The target was ergosterol biosynthetic protein 28 from Aspergillaceae.

Target sequence: MSLHNIGLRMGGASSAVFAAQGVFLLGNAAYTILYPSSAANFPGSSLKGTPNGTVQCIGLTSLALGTYYLISTYQRDTLIMASSVPSRLVAAFVMHRAGGSWVQVAAFETSMAIVASAALIWDRYM

Starting minibinder sequence: GLEPLEKKAIDLFAAFLEARKKGASRAIQHKIFLAFPVLKIELMEAVAEWQKEEEEEGEDEENN

In silico complex, binder last:
């Protein structure tokens, strides 16, 4: 085993963050696909009153994104990782403009983008 | 109302599955990946607009 391969650990933070975020996306996808009515109708839900098919389609996008997050973790695909940050920020901006309970979703997306950015910056410069 | 975007989501997901099954190139996988956040944003915008249209019509209780 090579001793001072400390550079090989440079990808560890982003891999851990994207694995965690990927698992969360998969869990969210399972919830919205299997229980779309519950996802749309609990108090404070940003999807209030949304048709079940639409909720499930949002879940499909989360399913694919979660899968790609996990793949990027295993393959250290920094292009997927880096491009996810601007897309989450755009989503956060759109959701914040929608107002109401969407603001809570925007805050979550912003937090996830910040965490992902921090991990990528750490791995790139450390 | 939301059916065109639902169809796009189903079609894109099918493309995702096919690309994974065939082991498509990294470039193709990246293009498919980038399409999902765009579509998710489109869906959420459409849902938010649909919700505004479903608000109590004509009741101007702007402060609630």
């Amino acid at each position: 085993m090579s001793l001072h391969n400390i550079g090989l650990r440079m990808g560890g933070a982003s891999s851990a963050v994207f694995a965690a975020q990927g698992v969360f996306l998969l869990g969210n996808a399972a919830y919205t696909i299997l229980y779309p009515s519950s996802a749309a109708n609990f108090p404070g839900s940003s999807l209030k009153g949304t048709p079940n098919g639409t909720v499930q389609c949002i879940g499909l996008t989360s399913l694919a994104l979660g899968t790609y997050y996990l793949i990027s973790t295993y393959q250290r695909d920094t292009l997927i990782m880096a491009s996810s940050v601007p897309s989450r920020l755009v989503a956060a901006f759109v959701m914040h403009r929608a107002g109401g309970s969407w603001v809570q979703v925007a805050a979550f997306e912003t937090s996830m983008a910040i965490v992902a950015s921090a991990a990528l910056i750490w791995d790139r410069y450390m | 109302g939301l059916e065109p975007l639902e169809k796009k989501a189903i079609d894109l997901f099918a493309a995702f599955l096919e690309a994974r099954k065939k082991g498509a190139s990294r470039a193709i996988q990246h293009k498919i990946f980038l399409a999902f956040p765009v579509l998710k944003i489109e869906l959420m915008e459409a849902v938010a607009e649909w919700q505004k249209e479903e608000e109590e019509e004509g009741e101007d209780e702007e402060n609630n």

All structures and effects on binding were predicted computationally, and none was measured by experiment.

## Variant 1

For the binder carrying Phe16→Met/Phe36→Val, predicted association with the target was on par with the parent, here the starting design. Met16 kept the contacts with target Ala64, Thr67 and Tyr68, and Val36 those with target Thr61, Ala64 and Leu65. Although binder Leu2, Ala9 and Gln29 lost some packing, neither aromatic ring appeared essential. The swaps were not carried forward.

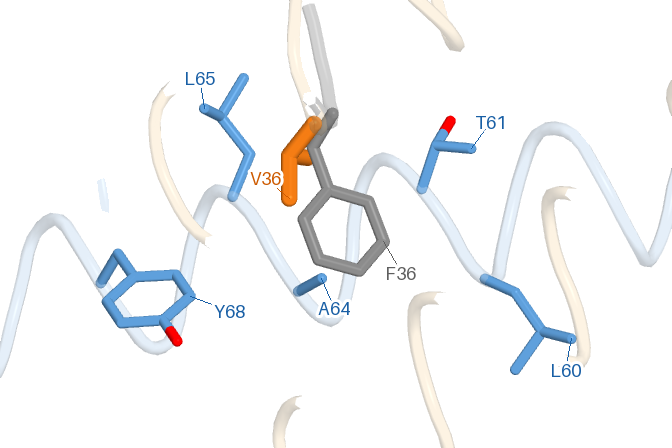
Phe36→Val beside target Thr61, Ala64 and Leu65, with the old side chain in gray, the new one in orange and target residues in blue. Each close-up shows one of several predicted models, with close polar atoms joined by dashes; some don't hold up in repeat predictions, and the text doesn't count them.

## Variant 2

Relative to the parent, Phe33→Trp seemed to leave modelled complex formation unaffected. The indole lay against target Leu65, Tyr68, Tyr69, Ile80 and Ser84, as the phenyl ring had, and added a hydrogen bond to target Ser83. This pocket apparently had room for a larger aromatic group, but the extra bond brought no clear benefit, and the parent was retained.

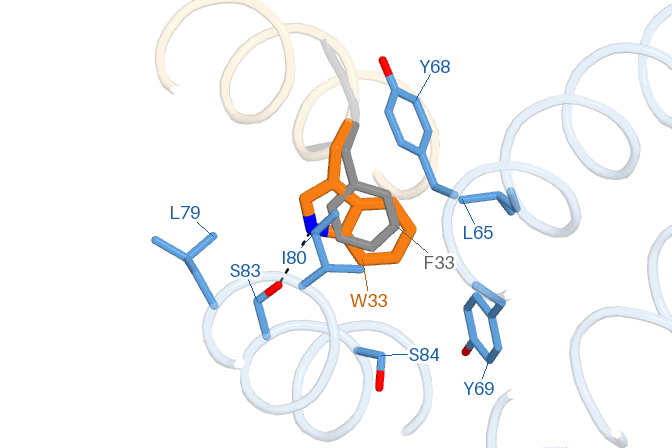
Phe33→Trp among target Leu65, Tyr68, Tyr69, Ile80, Ser83 and Ser84.

## Variant 3

Next came Leu2→Tyr/Ile32→Ser, which tended to worsen predicted binding. Leu2 had rested on target Pro51 and Thr54, whereas Tyr2 found no stable partner, and binder Trp50 lost target Thr50 and Pro51. Ser32 formed a hydrogen bond to target Tyr68, while binder Gln29 switched its own from that tyrosine to target Gln75. Lost nonpolar packing may have outweighed the new polar contacts, although neither swap was tested alone.

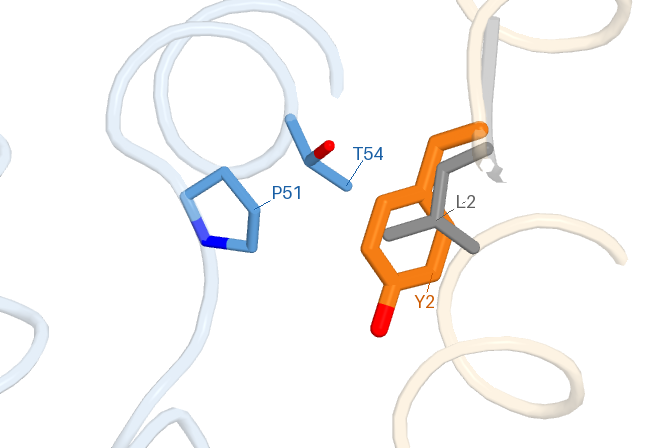
Leu2→Tyr beside target Pro51 and Thr54.

## Variant 4

Phe33→Leu versus the parent gave a large advantage in predicted binding to the parent. Of the target pocket formed by Leu65, Tyr68, Tyr69, Ile80 and Ser84, leucine reached only Tyr68. Binder Phe16 also lost target Ala64 and Tyr68. Together with the tolerance for tryptophan, this suggested that hydrophobicity alone was insufficient and that the pocket needed the reach and broad face of an aromatic ring.

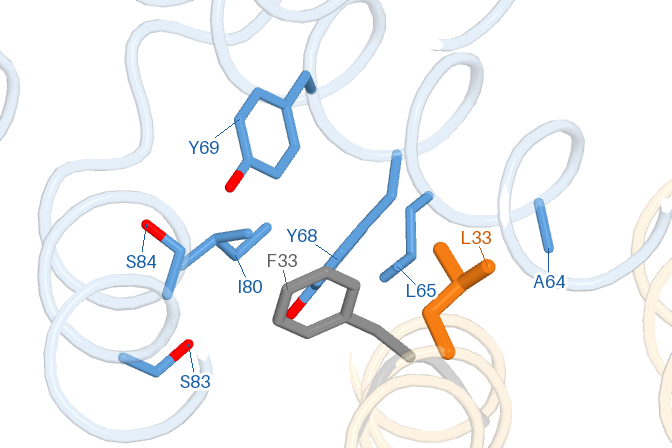
Phe33→Leu among target Leu65, Tyr68, Tyr69, Ile80 and Ser84.

## Variant 5

The computed verdict on Phe16→Leu was essentially unchanged binding. Leucine stayed against target Tyr68 but no longer reached Ala64 or Thr67. Elsewhere, binder Arg20, Gln29 and Phe33 shed some packing, while binder Leu34 met target Leu79. The same substitution thus cost far less here than at position 33, implying a smaller role for this ring. The parent stayed in place.

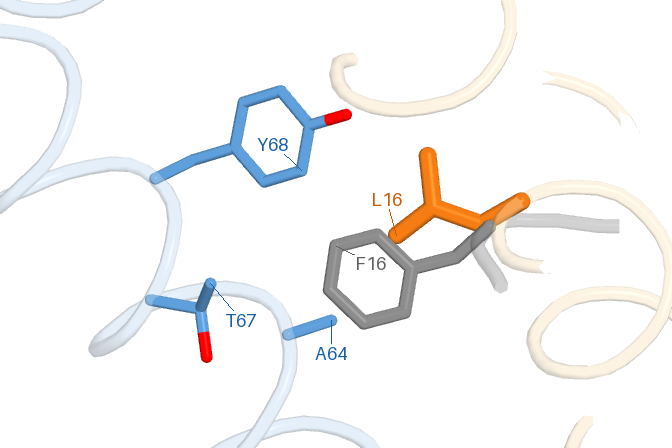
Phe16→Leu beside target Ala64, Thr67 and Tyr68.

## Variant 6

Phe36→Thr/Leu39→Lys was annotated as strongly affinity-reducing in the prediction. In the parent, Phe36 covered target Thr61, Ala64 and Leu65, and Leu39 also leaned on that threonine. The variant could not be placed reliably on the target, so its contacts were unknown. A small polar residue and a charge may together have been a poor match for this largely nonpolar surface, but their effects could not be separated.

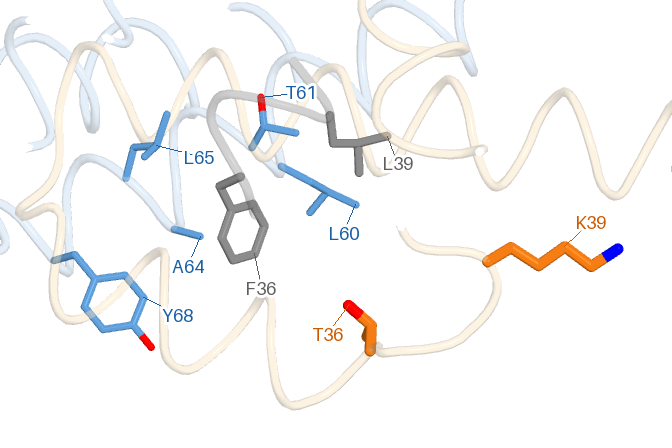
Phe36→Thr/Leu39→Lys laid onto the parent's pose, near target Thr61, Ala64 and Leu65.

## Variant 7

With Phe36→Tyr, the binder was expected to associate with the target about as well as the parent. The ring still covered target Thr61, Ala64 and Leu65. Binder Lys40 lost its hydrogen bond to target Ser62 and gained a salt bridge with target Glu109, but also approached the like charge of target Arg88. These changes may have offset one another, and the swap was not kept.

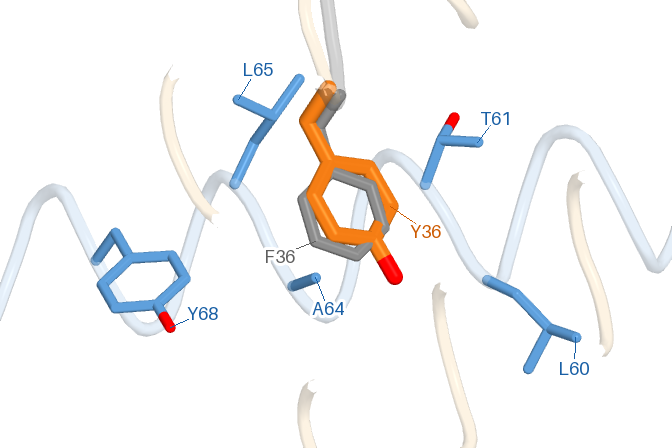
Phe36→Tyr beside target Thr61, Ala64 and Leu65.

## Variant 8

Compared with the parent, Phe13→Tyr/Gln51→Tyr seemed to disfavor modelled complex formation. Tyr13 preserved the packing against target Leu60, Leu63 and Ala64. Gln51, however, had hydrogen-bonded to target Trp102 and to the backbone of target Ser46 and Lys48, whereas Tyr51 only grazed Lys48. Loss of the amide, which can both donate and accept hydrogen bonds, was a plausible cause, though a penalty from the Tyr13 hydroxyl could not be excluded.

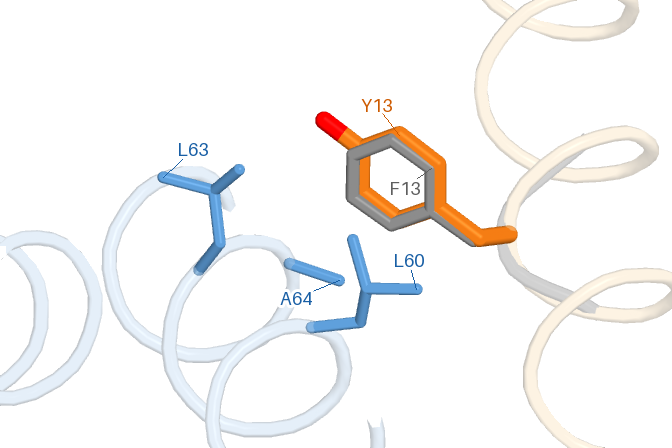
Phe13→Tyr beside target Leu60, Leu63 and Ala64.

## Variant 9

Next came Ile10→Leu/Phe36→Leu, which tended to improve predicted binding. Ile10 had packed against target Cys57, while Leu10 only brushed Cys57 and Leu60. Leu36 kept target Thr61, Ala64 and Leu65 and added Tyr68, which binder Arg20 now also reached. A closer fit around that tyrosine may have contributed, but neither swap could be credited alone. Both were carried forward in the new parent.

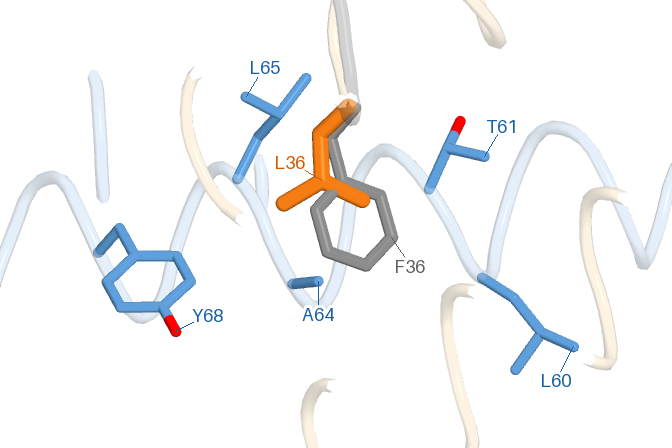
Phe36→Leu beside target Thr61, Ala64, Leu65 and Tyr68.

## Variant 10

Between Leu36→His and the parent, the advantage in computed binding went to the parent. Histidine retained target Thr61, Ala64 and Leu65 but lost Tyr68. Binder Arg20 likewise lost target Tyr68, and binder Phe33 lost target Tyr69. The rigid, polar imidazole may have fitted this helix face less well than leucine and loosened the neighboring packing.

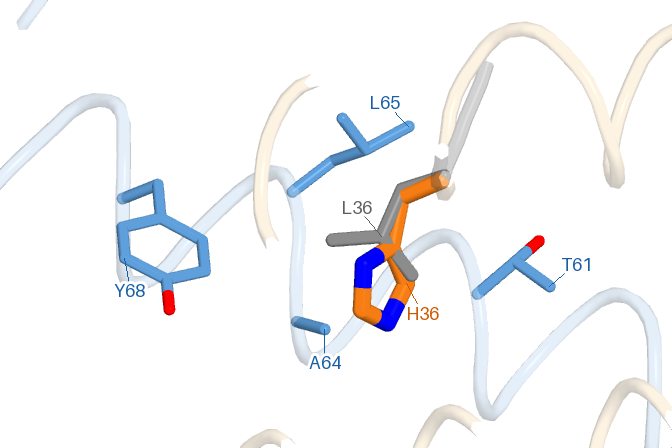
Leu36→His beside target Thr61, Ala64, Leu65 and Tyr68.

## Variant 11

For Trp50→Asp, the verdict was little change in predicted binding. Tryptophan had lain across the target loop at Gly49, Thr50 and Pro51, whereas aspartate made no persistent contact. Despite its size, the indole therefore seemed to contribute little, perhaps because it sat at the rim of the interface. The parent kept Trp50.

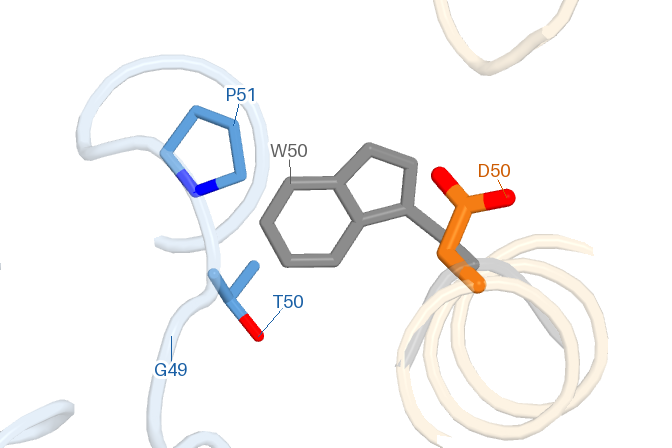
Trp50→Asp beside target Gly49, Thr50 and Pro51.

## Variant 12

The prediction classed Met44→Lys as affinity-enhancing. Lysine preserved methionine's contacts with target Met95 and Trp102 and added target Ile58. Its long, flexible hydrocarbon stem probably served as a packing surface. No salt bridge was modelled for it, so the gain could not be assigned to charge pairing. This variant became the parent, with Lys44 joining Leu10 and Leu36.

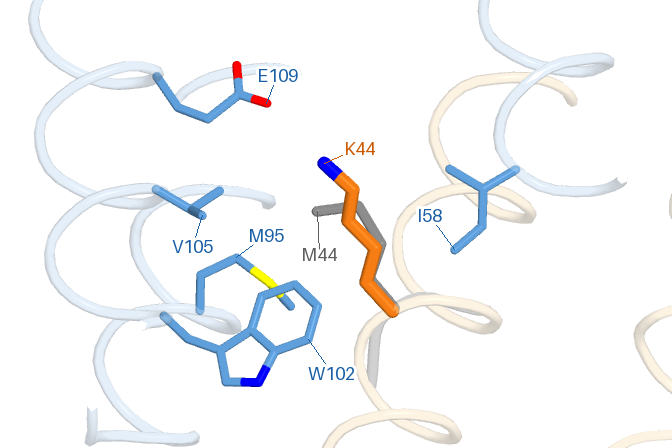
Met44→Lys among target Ile58, Met95, Trp102, Val105 and Glu109.

## Variant 13

For the binder carrying Leu2→Ala/Ala9→His, predicted association was strongly disfavored relative to the parent. Leu2 had contacted target Pro51 and Thr54, and Ala9 had sat against target Cys57. No dependable binding arrangement emerged for the variant. Histidine may have been too bulky where a methyl group had allowed the helices to approach closely, although shortening Leu2 could also have contributed.

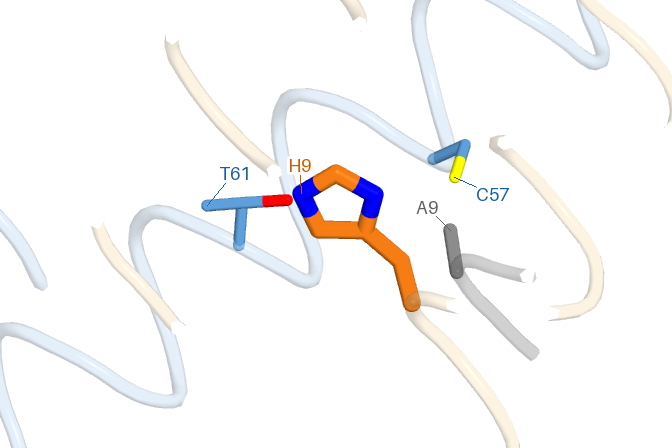
Ala9→His near target Cys57 and Thr61.

## Variant 14

Relative to the parent, Lys44→Phe seemed to disfavor modelled complex formation by a wide margin. Phenylalanine touched the same target residues as lysine, Ile58, Met95 and Trp102, so its own contacts did not explain the drop. Binder Lys40 and Leu43, however, lost their packing against target Thr61 and Cys57, respectively. The stiff ring may have held this stretch of the binder's second helix away from the target.

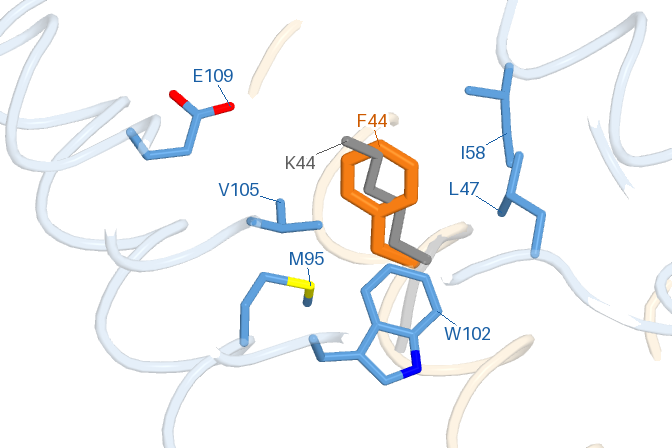
Lys44→Phe among target Ile58, Met95 and Trp102.

## Variant 15

Then came Leu36→Gln, which tended to leave predicted binding alone. Glutamine kept target Ala64 and Leu65 but gave up Thr61 and Tyr68. In possible compensation, binder Pro37, Leu39 and Lys40 gained packing against target Leu65, Thr61 and Ile58, respectively. Polarity alone was thus unlikely to explain the earlier histidine result, and glutamine's flexibility may have helped. Leu36 was retained.

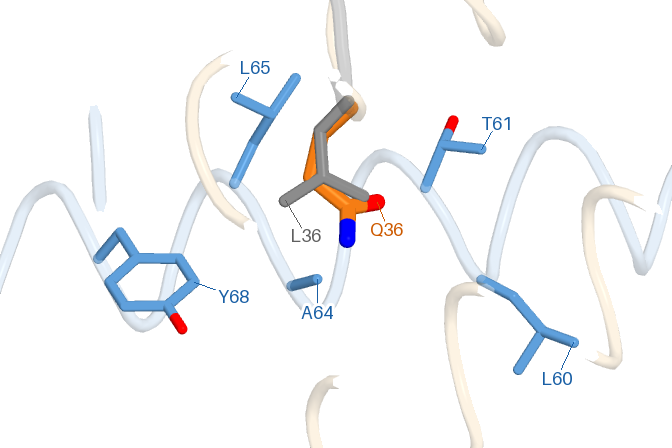
Leu36→Gln beside target Thr61, Ala64, Leu65 and Tyr68.

## Variant 16

Leu2→Val versus the parent was a tie in predicted binding, and the swap was not kept. Valine lost target Pro51 and only skimmed Thr54, while binder Trp50 lost target Thr50 and Pro51. Binder Pro37 and Lys40 gained some packing. Similar losses had accompanied Leu2→Tyr/Ile32→Ser, so they were probably not the whole explanation for that earlier decline.

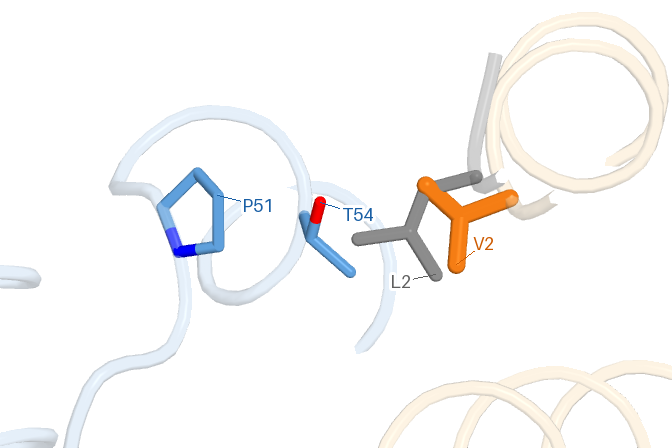
Leu2→Val beside target Pro51 and Thr54.

## Final design

The best design overall carried Ile10→Leu/Phe36→Leu/Met44→Lys and was predicted to bind far better than the starting design.

Final sequence: GLEPLEKKALDLFAAFLEARKKGASRAIQHKIFLALPVLKIELKEAVAEWQKEEEEEGEDEENN

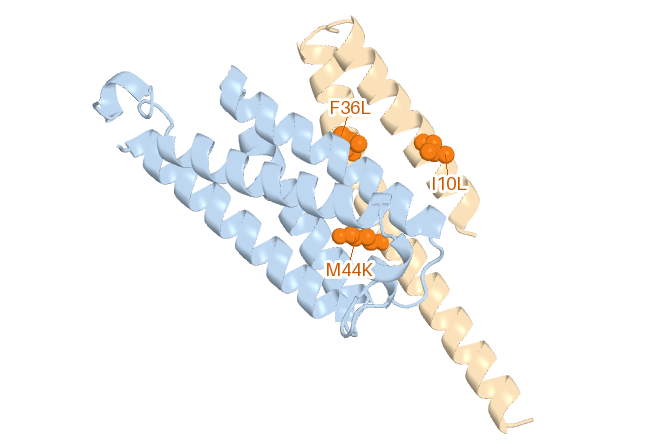
The final complex, with the target in pale blue, the binder in pale orange and the Ile10→Leu/Phe36→Leu/Met44→Lys side chains as orange spheres.

The predictions favored an aromatic residue, Phe or Trp, at binder position 33, in the pocket lined by target Leu65, Tyr68, Tyr69 and Ile80. At position 44, they preferred a long, flexible lysine against target Ile58, Met95 and Trp102. At position 36, leucine did well in a binder that also carried Leu10, and glutamine was comparable. Paired swaps more tentatively supported keeping the binder's small Ala9, nonpolar Leu39 and hydrogen-bonding Gln51, whereas its Leu2, Phe16 and Trp50 each tolerated a smaller replacement.

The predictions argued against leucine at binder position 33, histidine at 36 and phenylalanine at 44. They also disfavored Leu2→Tyr/Ile32→Ser and Phe13→Tyr/Gln51→Tyr and, more strongly, Phe36→Thr/Leu39→Lys and Leu2→Ala/Ala9→His.